# Fitting an antibody to a barstar-like protein

The target is a barstar (barnase inhibitor) domain-containing protein from Planctomycetia, and the sequence used may be just one domain. Its binding site spans helices, strands and loops, mixing aromatic and charged side chains.

Target: MGVAVFIVAEPSDRHFDLDVSGKALARSRLDSRKPGNGLRALDEFFSTSPDEAAAAYSDFLDEAPPPEGGFPPERWFAAADGLATVRALLAYLAANPTDTRNTQAVLDDLHDFERILTALDAAGVRWHLDIDY

Starting antibody Fv: VH: EVQLLESGGDLIQPGGSLRLSCAASGVTLSNYHMSWVRQAPGKGLEWVSIIYTSGDTDYADSVKGRFTISRDNSKNTLYLQMHSLRAEDTAVYYCARDLGRGGMDVWGKGTTVTVSS VL: DIVMTQSPSFLSASVGDRVTITCRASQGIEFPRAWYQQKPGKAPKLLIQAFGFLASGVPSRFSGSGSGTEFTLTISSLQPEDFATYYCQQHHLIVITFGQGTKVEIK

The two are predicted to dock like this:
């Protein structure tokens, strides 16, 4: 497993196919690019799940006491807000196809993200971005 | 107990090549992400490169295409291969065990690279 | 990339003072925010790890706090061995960046 960004959906009684791994997107460095018009950069949707926060604590800080007040709460965002950013990045790359390495793979990842966020938006389910190293 | 020891720093002309080594003891390098960080004389810290446990790599824009991070698991040694060296690459180069989001908890003593005509 | 800006760049203080160093990120970051101490001619030493934990062997007078774009390192009672340069670091997603450093000197 290499470095990849992925979508986490807020828990619900619905099932979504979230099995997409944004490896090319992760390496493109587009995550910090603000798309303009007041839109968030993709990495502004980032959050850490409770399981990952607990695992990071146990792996990184064997001897340290837990943080006062516990781990930061998981953050959830409207899927429509994520869609706006993803679509702006797609338009950017269509106009600037040489600005990233492996641009077709980045477009494929962004199209997968668009498909998933469209489904979440239609269901009113919130989301956040996460990363696996 | 965990120790990192860099070597291979030298005085070199612009355009030259150099390979830095980071020998590890008390730790198996392949179990951890590893980073190179450099510090120009009188300046701050600058991240250079990381190799993840997966073997995936990443680089600062200033060195991308010129530097290659690698490791040899049989020798428990991290490398930084540097090509097309420039005056602005002059720095002390540290290797560090990288906990990712937990920061860099073990550092070597550094090795000095000087790029000068 | 996320730019980390430290303030102040230089700090003059006396032993026993409470010292606060601020690091500002160019955009919101959740974690991890690391702080390092470096003395002249030495490698950096990790002080504060993810979520504000003290690194192994670091005295309790050091603490890290903050959220969003602003993070602080606090030394509750400055000791002679604390005169050093301090760096913040972020690794929010992919790229790793350091602040430019804050030098703490004896007044």
């Amino acid at each position: 497993m290499g470095v990849a960004v992925f979508i986490v959906a807020e828990p619900s009684d619905r099932h979504f196919d979230l099995d997409v791994s944004g490896k090319a997107l992760a390496r493109s460095r587009l995550d910090s690019r603000k798309p303009g018009n007041g839109l968030r950069a993709l990495d502004e949707f980032f959050s850490t799940s409770p399981d990952e926060a607990a695992a990071a604590y146990s792996d990184f800080l064997d001897e340290a006491p837990p943080p006062e007040g516990g781990f930061p709460p998981e953050r959830w965002f409207a899927a429509a807000d994520g869609l706006a950013t993803v679509r702006a990045l797609l338009a950017y790359l269509a106009a600037n196809p040489t600005d990233t390495r492996n641009t077709q793979a980045v477009l494929d990842d962004l199209h997968d993200f668009e498909r998933i966020l469209t489904a979440l938006d239609a269901a009113g389910v919130r989301w956040h971005l996460d990363i696996d190293y | 107990e965990v120790q990192l020891l860099e070597s291979g720093g030298d005085l070199i002309q612009p355009g030259g090549s150099l390979r830095l080594s980071c020998a590890a003891s008390g730790v198996t390098l392949s179990n951890y992400h590893m980073s190179w960080v450099r510090q120009a004389p009188g300046k701050g810290l600058e991240w250079v490169s990381i190799i993840y446990t997966s073997g995936d790599t990443d680089y600062a824009d200033s060195v991308k295409g010129r530097f290659t991070i690698s490791r040899d698991n049989s020798k428990n040694t991290l490398y930084l291969q540097m090509h097309s060296l420039r005056a602005e690459d002059t720095a002390v180069y540290y290797c560090a065990r990288d906990l990712g989001r937990g920061g860099m908890d073990v550092w070597g003593k550094g090795t000095t690279v000087t790029v000068s005509s | 990339d996320i730019v980390m800006t430290q303030s102040p760049s230089f700090l003059s203080a006396s032993v026993g003072d409470r010292v606060t160093i601020t690091c500002r990120a160019s955009q919101g970051i959740e974690f991890p925010r690391a702080w390092y101490q470096q003395k002249p001619g030495k490698a950096p030493k990790l002080l504060i790890q993810a979520f504000g934990f003290l690194a192994s062997g670091v005295p309790s007078r050091f603490s890290g706090s903050g959220s969003g774009t602003e993070f602080t390192l606090t030394i509750s009672s400055l000791q002679p061995e604390d005169f050093a340069t301090y760096y913040c670091q972020q690794h929010h997603l992919i790229v790793i960046t350091f602040g430019q450093g804050t030098k703490v000197e004896i007044k």

Residues are numbered sequentially along each chain, without an antibody numbering scheme. Binder residues are marked VH or VL, and unmarked ones belong to the target. Every structure and binding effect here is computed, and none is measured. Each mutant is made from the parent, the best design so far, and compared with it.

## The CDR2 loops and their neighbours

What happens with VH Y52F, VH D56T and VL F53M? VH Tyr52 rests on Val3 and Tyr133, while VH Asp56 pairs with Arg27 and hydrogen-bonds to the Val3 backbone. VL Phe53 lies against Tyr57, Leu61, Pro67 and Phe71.

Computed binding goes down sharply, and the model cannot place the antibody reliably. Losing a charge pair and an aromatic ring together could be responsible.

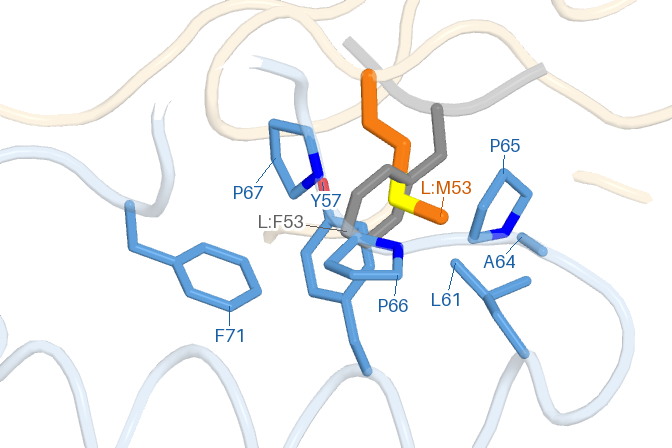
VL F53M near Tyr57, Leu61 and Phe71, with the old side chain gray, the new one orange and target residues blue. The close-ups each come from a single predicted structure, whose polar contacts are dashed; some don't hold up in repeat predictions, and the text doesn't count them.

How does a mutant with VH Y52L, VH L99Y, VL E30Y and VL F51V fare? Besides the VH Tyr52 contacts, this alters VH Leu99 on Phe60, VL Glu30 on Ser47 and Thr48, and VL Phe51 on Ala53, Phe71 and Pro72.

It ranks far lower, with no dependable structure. Two rings shrink and two appear elsewhere, which may spoil the fit.

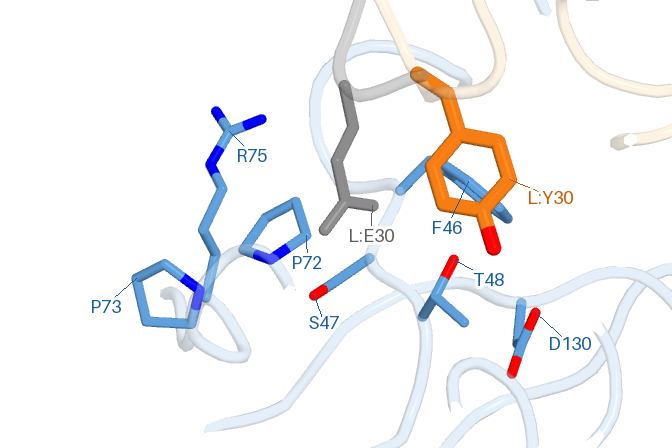
VL E30Y, laid onto the parent's pose, near Ser47, Thr48 and Arg75.

What about VH D56L, VH L99I, VL F53N and VL S56Y? The first three positions touch Arg27, Phe60 and the Tyr57 patch, respectively, and VL Ser56 hydrogen-bonds to Glu63.

The predicted effect is strongly negative, and the binding mode is uncertain. Leucine cannot pair with arginine, and asparagine probably suits a hydrophobic patch poorly, but neither is tested alone.

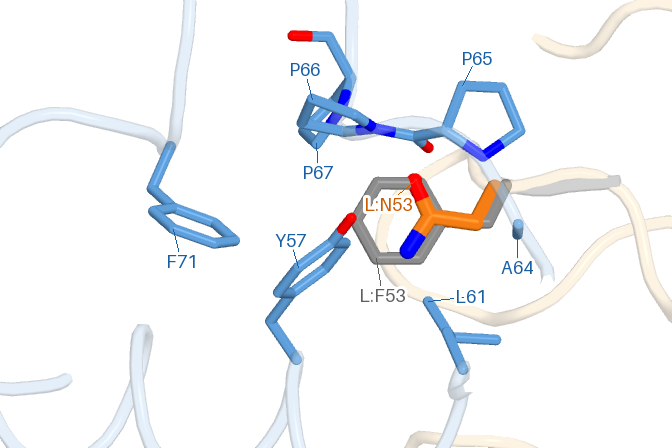
VL F53N, laid onto the parent's pose, near Tyr57, Leu61 and Phe71.

## Around the target's C-terminal end

Do VH Y59I, VL F51Y, VL L93T and VL V95L make a difference? The VH Tyr59 backbone and VL Val95 meet Arg29, and VL Phe51 sits by Phe71 and Pro72. VL Leu93 touches Asp43, Phe46 and Ile131, and its backbone bonds to Tyr133.

Computed binding hardly moves, so the parent stays. In a shifted pose, VL Tyr51 hydrogen-bonds to Thr48 and VL Thr93 to Asp31, while VH Ile59 only grazes Arg29 and VL Leu95 still meets it. Gains and losses may cancel.

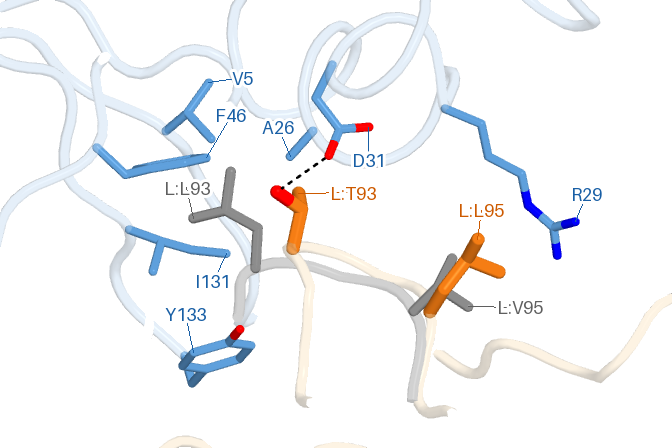
VL L93T and V95L among Arg29, Asp31, Ile131 and Tyr133.

Does VH R101K matter when the charge stays the same? VH Arg101 leans on Phe46, hydrogen-bonds to Thr48 and forms a salt bridge with Asp130.

The mutant is more likely to bind, by the model, and becomes the parent. The antibody shifts, and VH Lys101 bridges Glu52 and Asp130, bonds to the Ile131 backbone and lies against Tyr57 and Tyr133. Its compact charged tip may fit this acidic spot better than arginine's broad one.

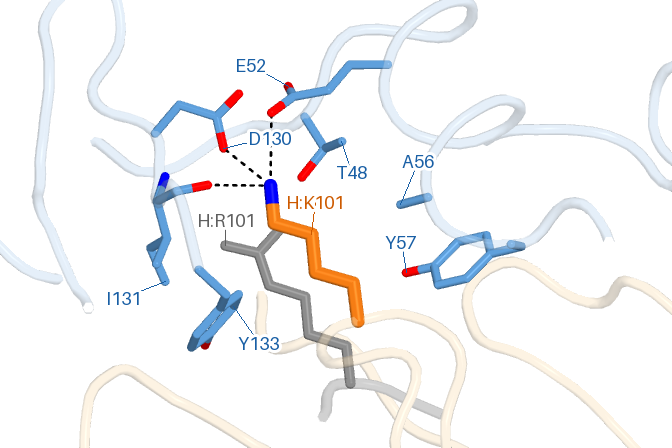
VH R101K among Glu52, Tyr57, Asp130 and Tyr133.

What follows from VL E30H, F51R and F53M? VL Glu30 now touches Arg75, VL Phe51 meets Thr48, Ala53, Tyr57, Phe71 and Pro72, and VL Phe53 covers Pro66, Pro67 and Phe71.

This mutant scores far below the parent and yields no trustworthy pose. Stripping both phenyl rings from a largely nonpolar surface is a plausible cause.

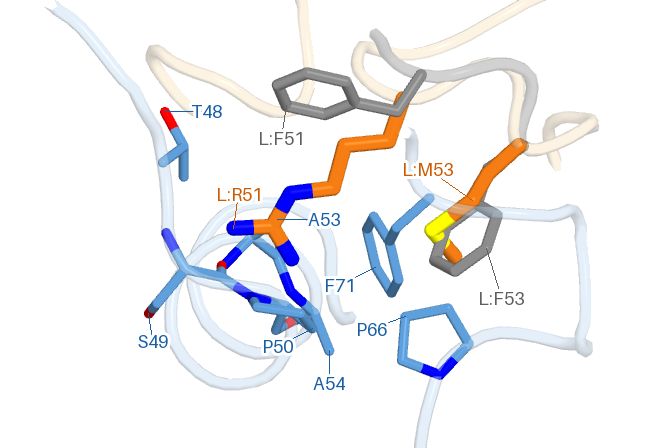
VL F51R and F53M, laid onto the parent's pose, near Ala53, Pro66 and Phe71.

And if VH K101R is paired with VL I29L? VH Lys101 holds Glu52 and Asp130, whereas VL Ile29 has no consistent target contact.

Computed binding drops steeply, with no reliable placement. The drop agrees with a preference for lysine, but the starting design docks with arginine, so VL Leu29 may contribute too.

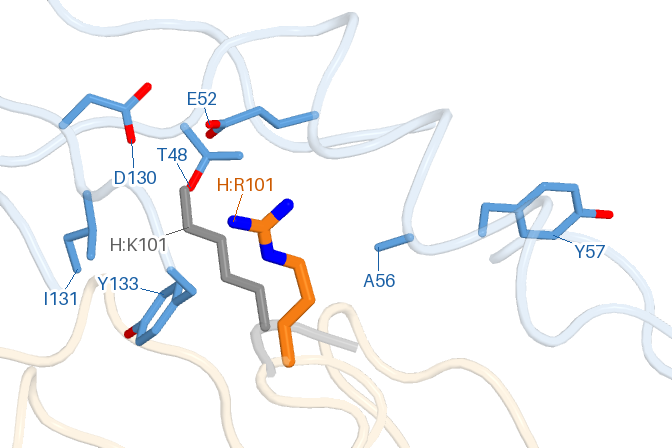
VH K101R near Glu52, Asp130 and Tyr133.

## The proline-rich loop and the chain ends

What comes of VH S54D with VL Q49M, F51N and F53W? VH Ser54 touches Met1 and bonds to the Gly2 backbone, VL Gln49 makes no lasting contact, and both VL phenylalanines meet Phe71 and nearby prolines.

The predicted effect is positive, and all four mutations carry forward. VL Trp53 spreads across Ala53, Ala54, Tyr57, Leu61, Pro65, Pro66, Gly70 and Phe71. VL Met49 reaches Tyr57, Phe60 and Leu61, VL Asn51 bonds to the Gly70 backbone, and VH Asp54 keeps serine's contacts. Broader hydrophobic coverage is a likely reason, though the credit cannot be divided.

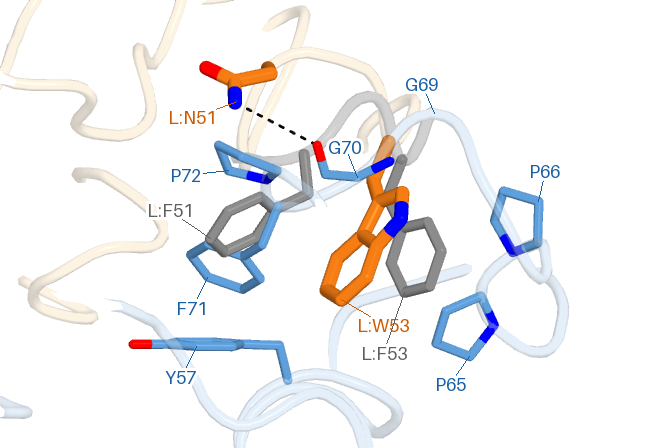
VL F53W and F51N beside Tyr57, Pro66, Gly70 and Phe71.

How do VH Y52G and VL L93P compare? VH Tyr52 now touches Gly2, and VL Leu93 contacts Val3, Ala26, Asp31 and Ile131.

The mutant ranks lower. VH Gly52 loses touch with the target, and VL Pro93 keeps the backbone bond to Tyr133 but leaves Val3 and Ala26. Thinner packing probably explains the decline.

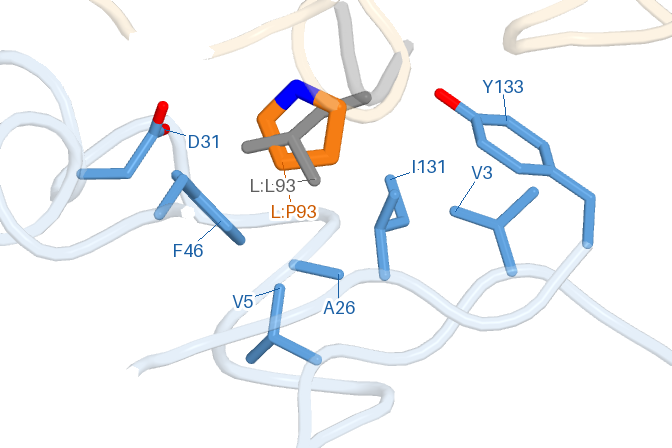
VL L93P near Ala26, Asp31, Ile131 and Tyr133.

Where do VH D54N, VH T57I and VL G52R lead? VH Asp54 holds Met1 and Gly2, while VH Thr57 just brushes Arg27 and VL Gly52 brushes Gly70.

Computed binding goes down. VL Arg52 bonds to the Glu68 and Gly70 backbones, but the pose shifts, VH Asn54 scarcely reaches Gly2 and VH Ile57 has no stable contact. The new bonds apparently do not make up for the losses.

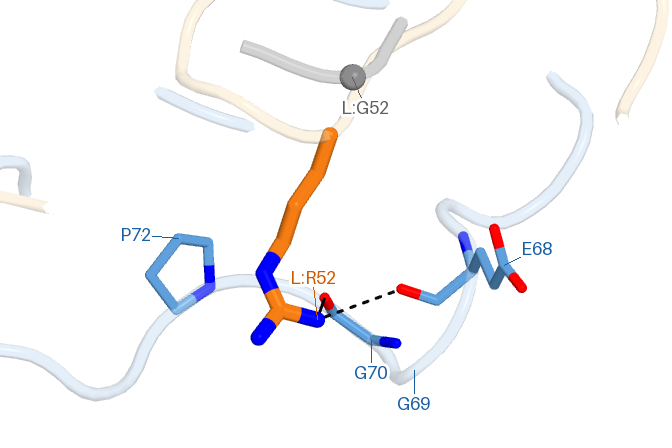
VL G52R beside Glu68, Gly70 and Pro72.

What is the effect of VH D56N with VL E30D, G52K and L93Y? VH Asp56 lightly touches Gly2 and Arg27, VL Glu30 pairs with Arg75, VL Gly52 skims Gly70, and VL Leu93 sits between Ala26 and Ile131.

The mutant is much less likely to bind, by the model. Yet VL Asp30 keeps the salt bridge, VH Asn56 meets Arg27, VL Lys52 meets Gly69 and Gly70, and VL Tyr93 reaches Val5, Asp43 and Phe46. These contacts do not explain so large a fall, although VH Lys101 does lose its bond to Thr48.

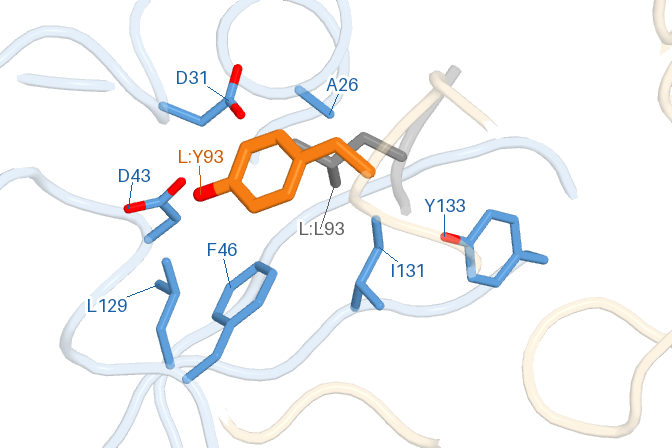
VL L93Y among Asp31, Asp43, Phe46 and Ile131.

## The first and third VL loops and their surroundings

How does the interface take VL P32L and H91K? VL Pro32 touches Phe71, and VL His91 lies on Tyr133 and bonds to it through the backbone.

The pair scores above the parent and is kept. VL Leu32 takes over packing against Tyr133, which VL Lys91 only grazes, and VL Ile29 and VL Phe31 gain contacts with Phe46 and Ser47, respectively. Removing the proline may let CDR-L1 settle more closely.

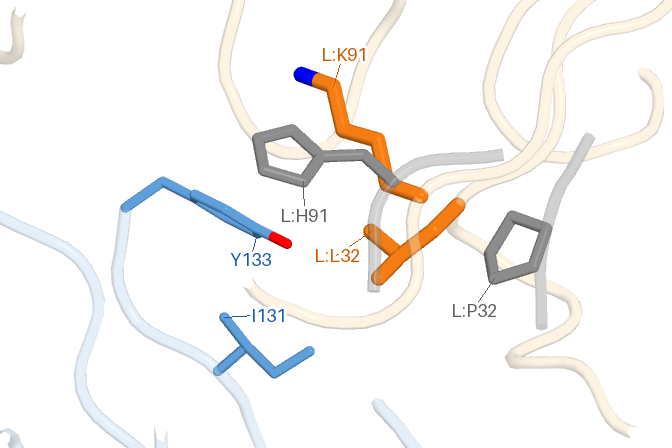
VL P32L and H91K near Ile131 and Tyr133, with the old binder laid onto the new pose.

Do VL I29V and N51Y change the picture? VL Ile29 contacts Phe46 and Ile131, and VL Asn51 bonds to the Gly70 backbone.

The mutant ranks about level, and the parent stays. VL Val29 retains only Phe46, while VL Tyr51 trades the hydrogen bond for packing on Phe71 and Pro72. This position seems to accept either kind of interaction.

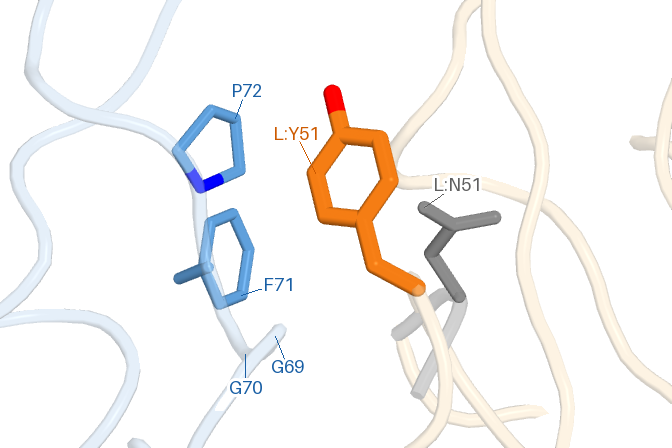
VL N51Y beside Gly70, Phe71 and Pro72.

What if VH D58S joins VL L32N and L93A? VH Asp58 pairs with Arg27, VL Leu32 covers Tyr133, and VL Leu93 nestles among Val5, Ala26, Asp31, Phe46 and Ile131.

The predicted effect is negative. VH Ser58 loses the salt bridge, VL Asn32 hardly reaches Ile131, and VL Ala93 keeps only its backbone bond to Tyr133. Each loss could contribute.

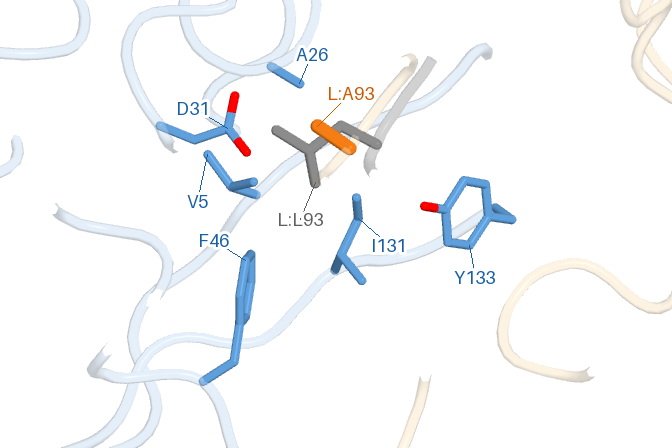
VL L93A among Val5, Ala26, Phe46 and Ile131.

How do VL I29Q, A50G, N51S and W53R turn out? VL Ile29 touches Phe46 and Ile131, VL Ala50 touches Phe71, VL Asn51 bonds to Gly70, and VL Trp53 spans the patch from Ala53 to Phe71.

This mutant scores below the parent. VL Gly50 and VL Arg53 make no steady contact, VL Ser51 skims Tyr57, and VL Gln29 keeps only Phe46. Uncovering the hydrophobic patch is the likely cost.

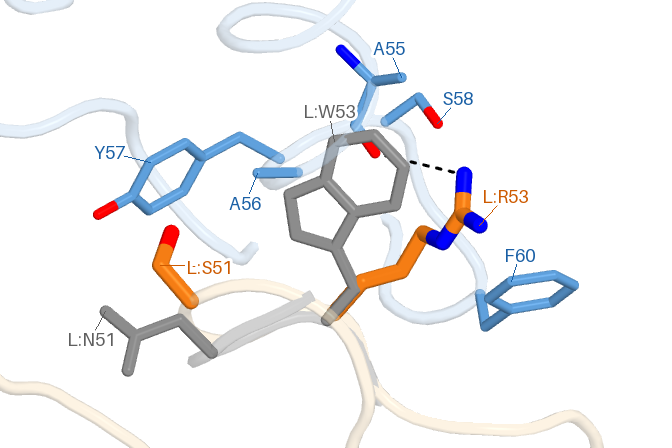
VL W53R and N51S near Tyr57 and Phe60, with the old binder laid onto the new pose.

## The edges of the site

What do VH Y52T, VL Q27L and VL M49Q bring? VH Tyr52 lies on Gly2 and Val3, VL Gln27 hydrogen-bonds to Asp43, and VL Met49 touches Tyr57 and Leu61.

Computed binding goes up, making this the parent. VL Leu27 settles against Ser32, Lys34, Ala41 and Glu44, VH Thr52 keeps Val3, and the restored VL Gln49 only brushes Tyr57. Leucine's wider packing may drive the gain, and neither VH Tyr52 nor VL Met49 appears essential.

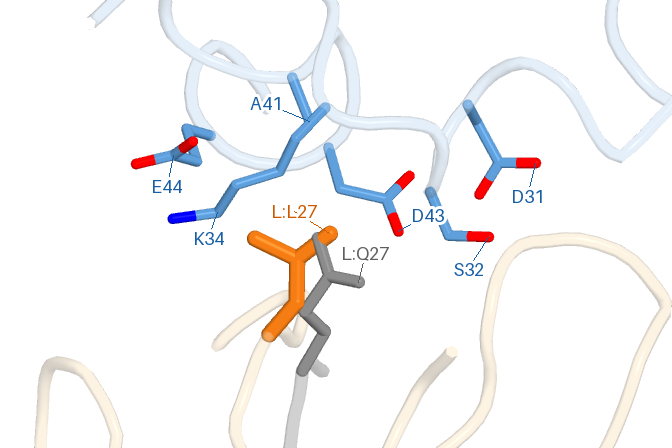
VL Q27L among Ser32, Lys34, Ala41 and Glu44.

What happens with VL S56L and I94V? VL Ser56 is only just in reach of Glu63, and VL Ile94 contacts Val3 and Arg27.

Computed binding is essentially unchanged, so the parent stays. VL Leu56 makes no lasting contact and VL Val94 keeps Val3, suggesting that the lost contacts matter little.

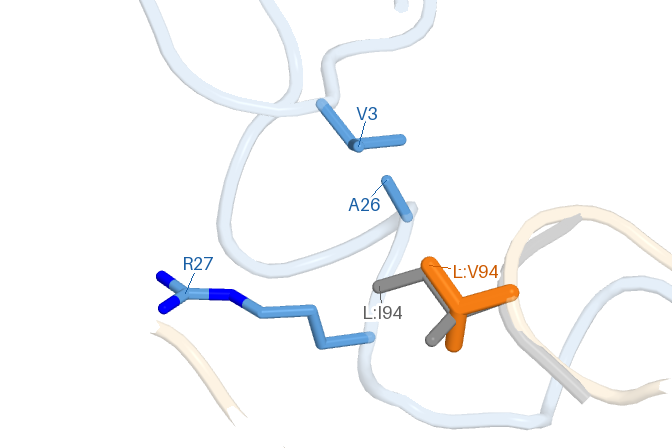
VL I94V near Val3, Ala26 and Arg27.

## The whole interface

The best design carries VH Y52T, S54D and R101K with VL Q27L, P32L, F51N, F53W and H91K. It ranks far higher than the start, and its predicted interface is confident.

Final design: VH: EVQLLESGGDLIQPGGSLRLSCAASGVTLSNYHMSWVRQAPGKGLEWVSIITTDGDTDYADSVKGRFTISRDNSKNTLYLQMHSLRAEDTAVYYCARDLGKGGMDVWGKGTTVTVSS VL: DIVMTQSPSFLSASVGDRVTITCRASLGIEFLRAWYQQKPGKAPKLLIQANGWLASGVPSRFSGSGSGTEFTLTISSLQPEDFATYYCQQKHLIVITFGQGTKVEIK

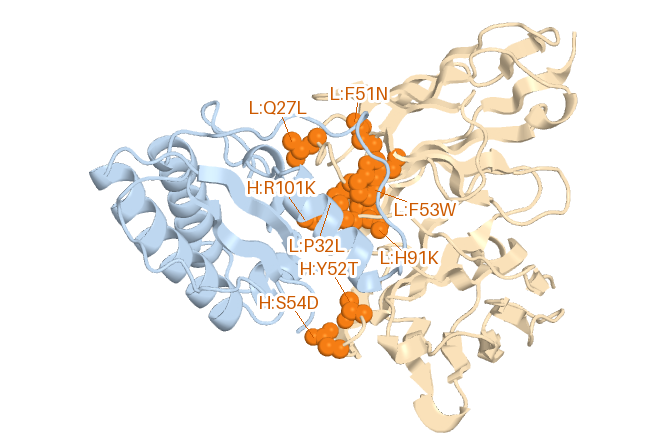
The final complex, with the target pale blue, the binder pale orange and side chains that differ from the start as orange spheres.

The predictions favor lysine at VH 101, beside Asp130, which is the only mutation tested alone. They also favor a large aromatic at VL 53 over Tyr57, Pro66 and Phe71, and leucines at VL 93 near Phe46 and Ile131, VL 32 on Tyr133 and VL 27 near Ala41. Aspartates at VH 54, 56, 58 and 61 suit the basic edge formed by Lys23, Arg27 and Arg29, and VL Glu30 pairs with Arg75. Asparagine or tyrosine serves at VL 51.

The predictions weigh against nonaromatic residues at VL 53, long basic ones at VL 52, and proline, alanine or tyrosine at VL 93, where threonine seems tolerated. Removing the CDR-H2 aspartates also accompanies lower rankings. These warnings all come from combined mutations, so each remains an inference.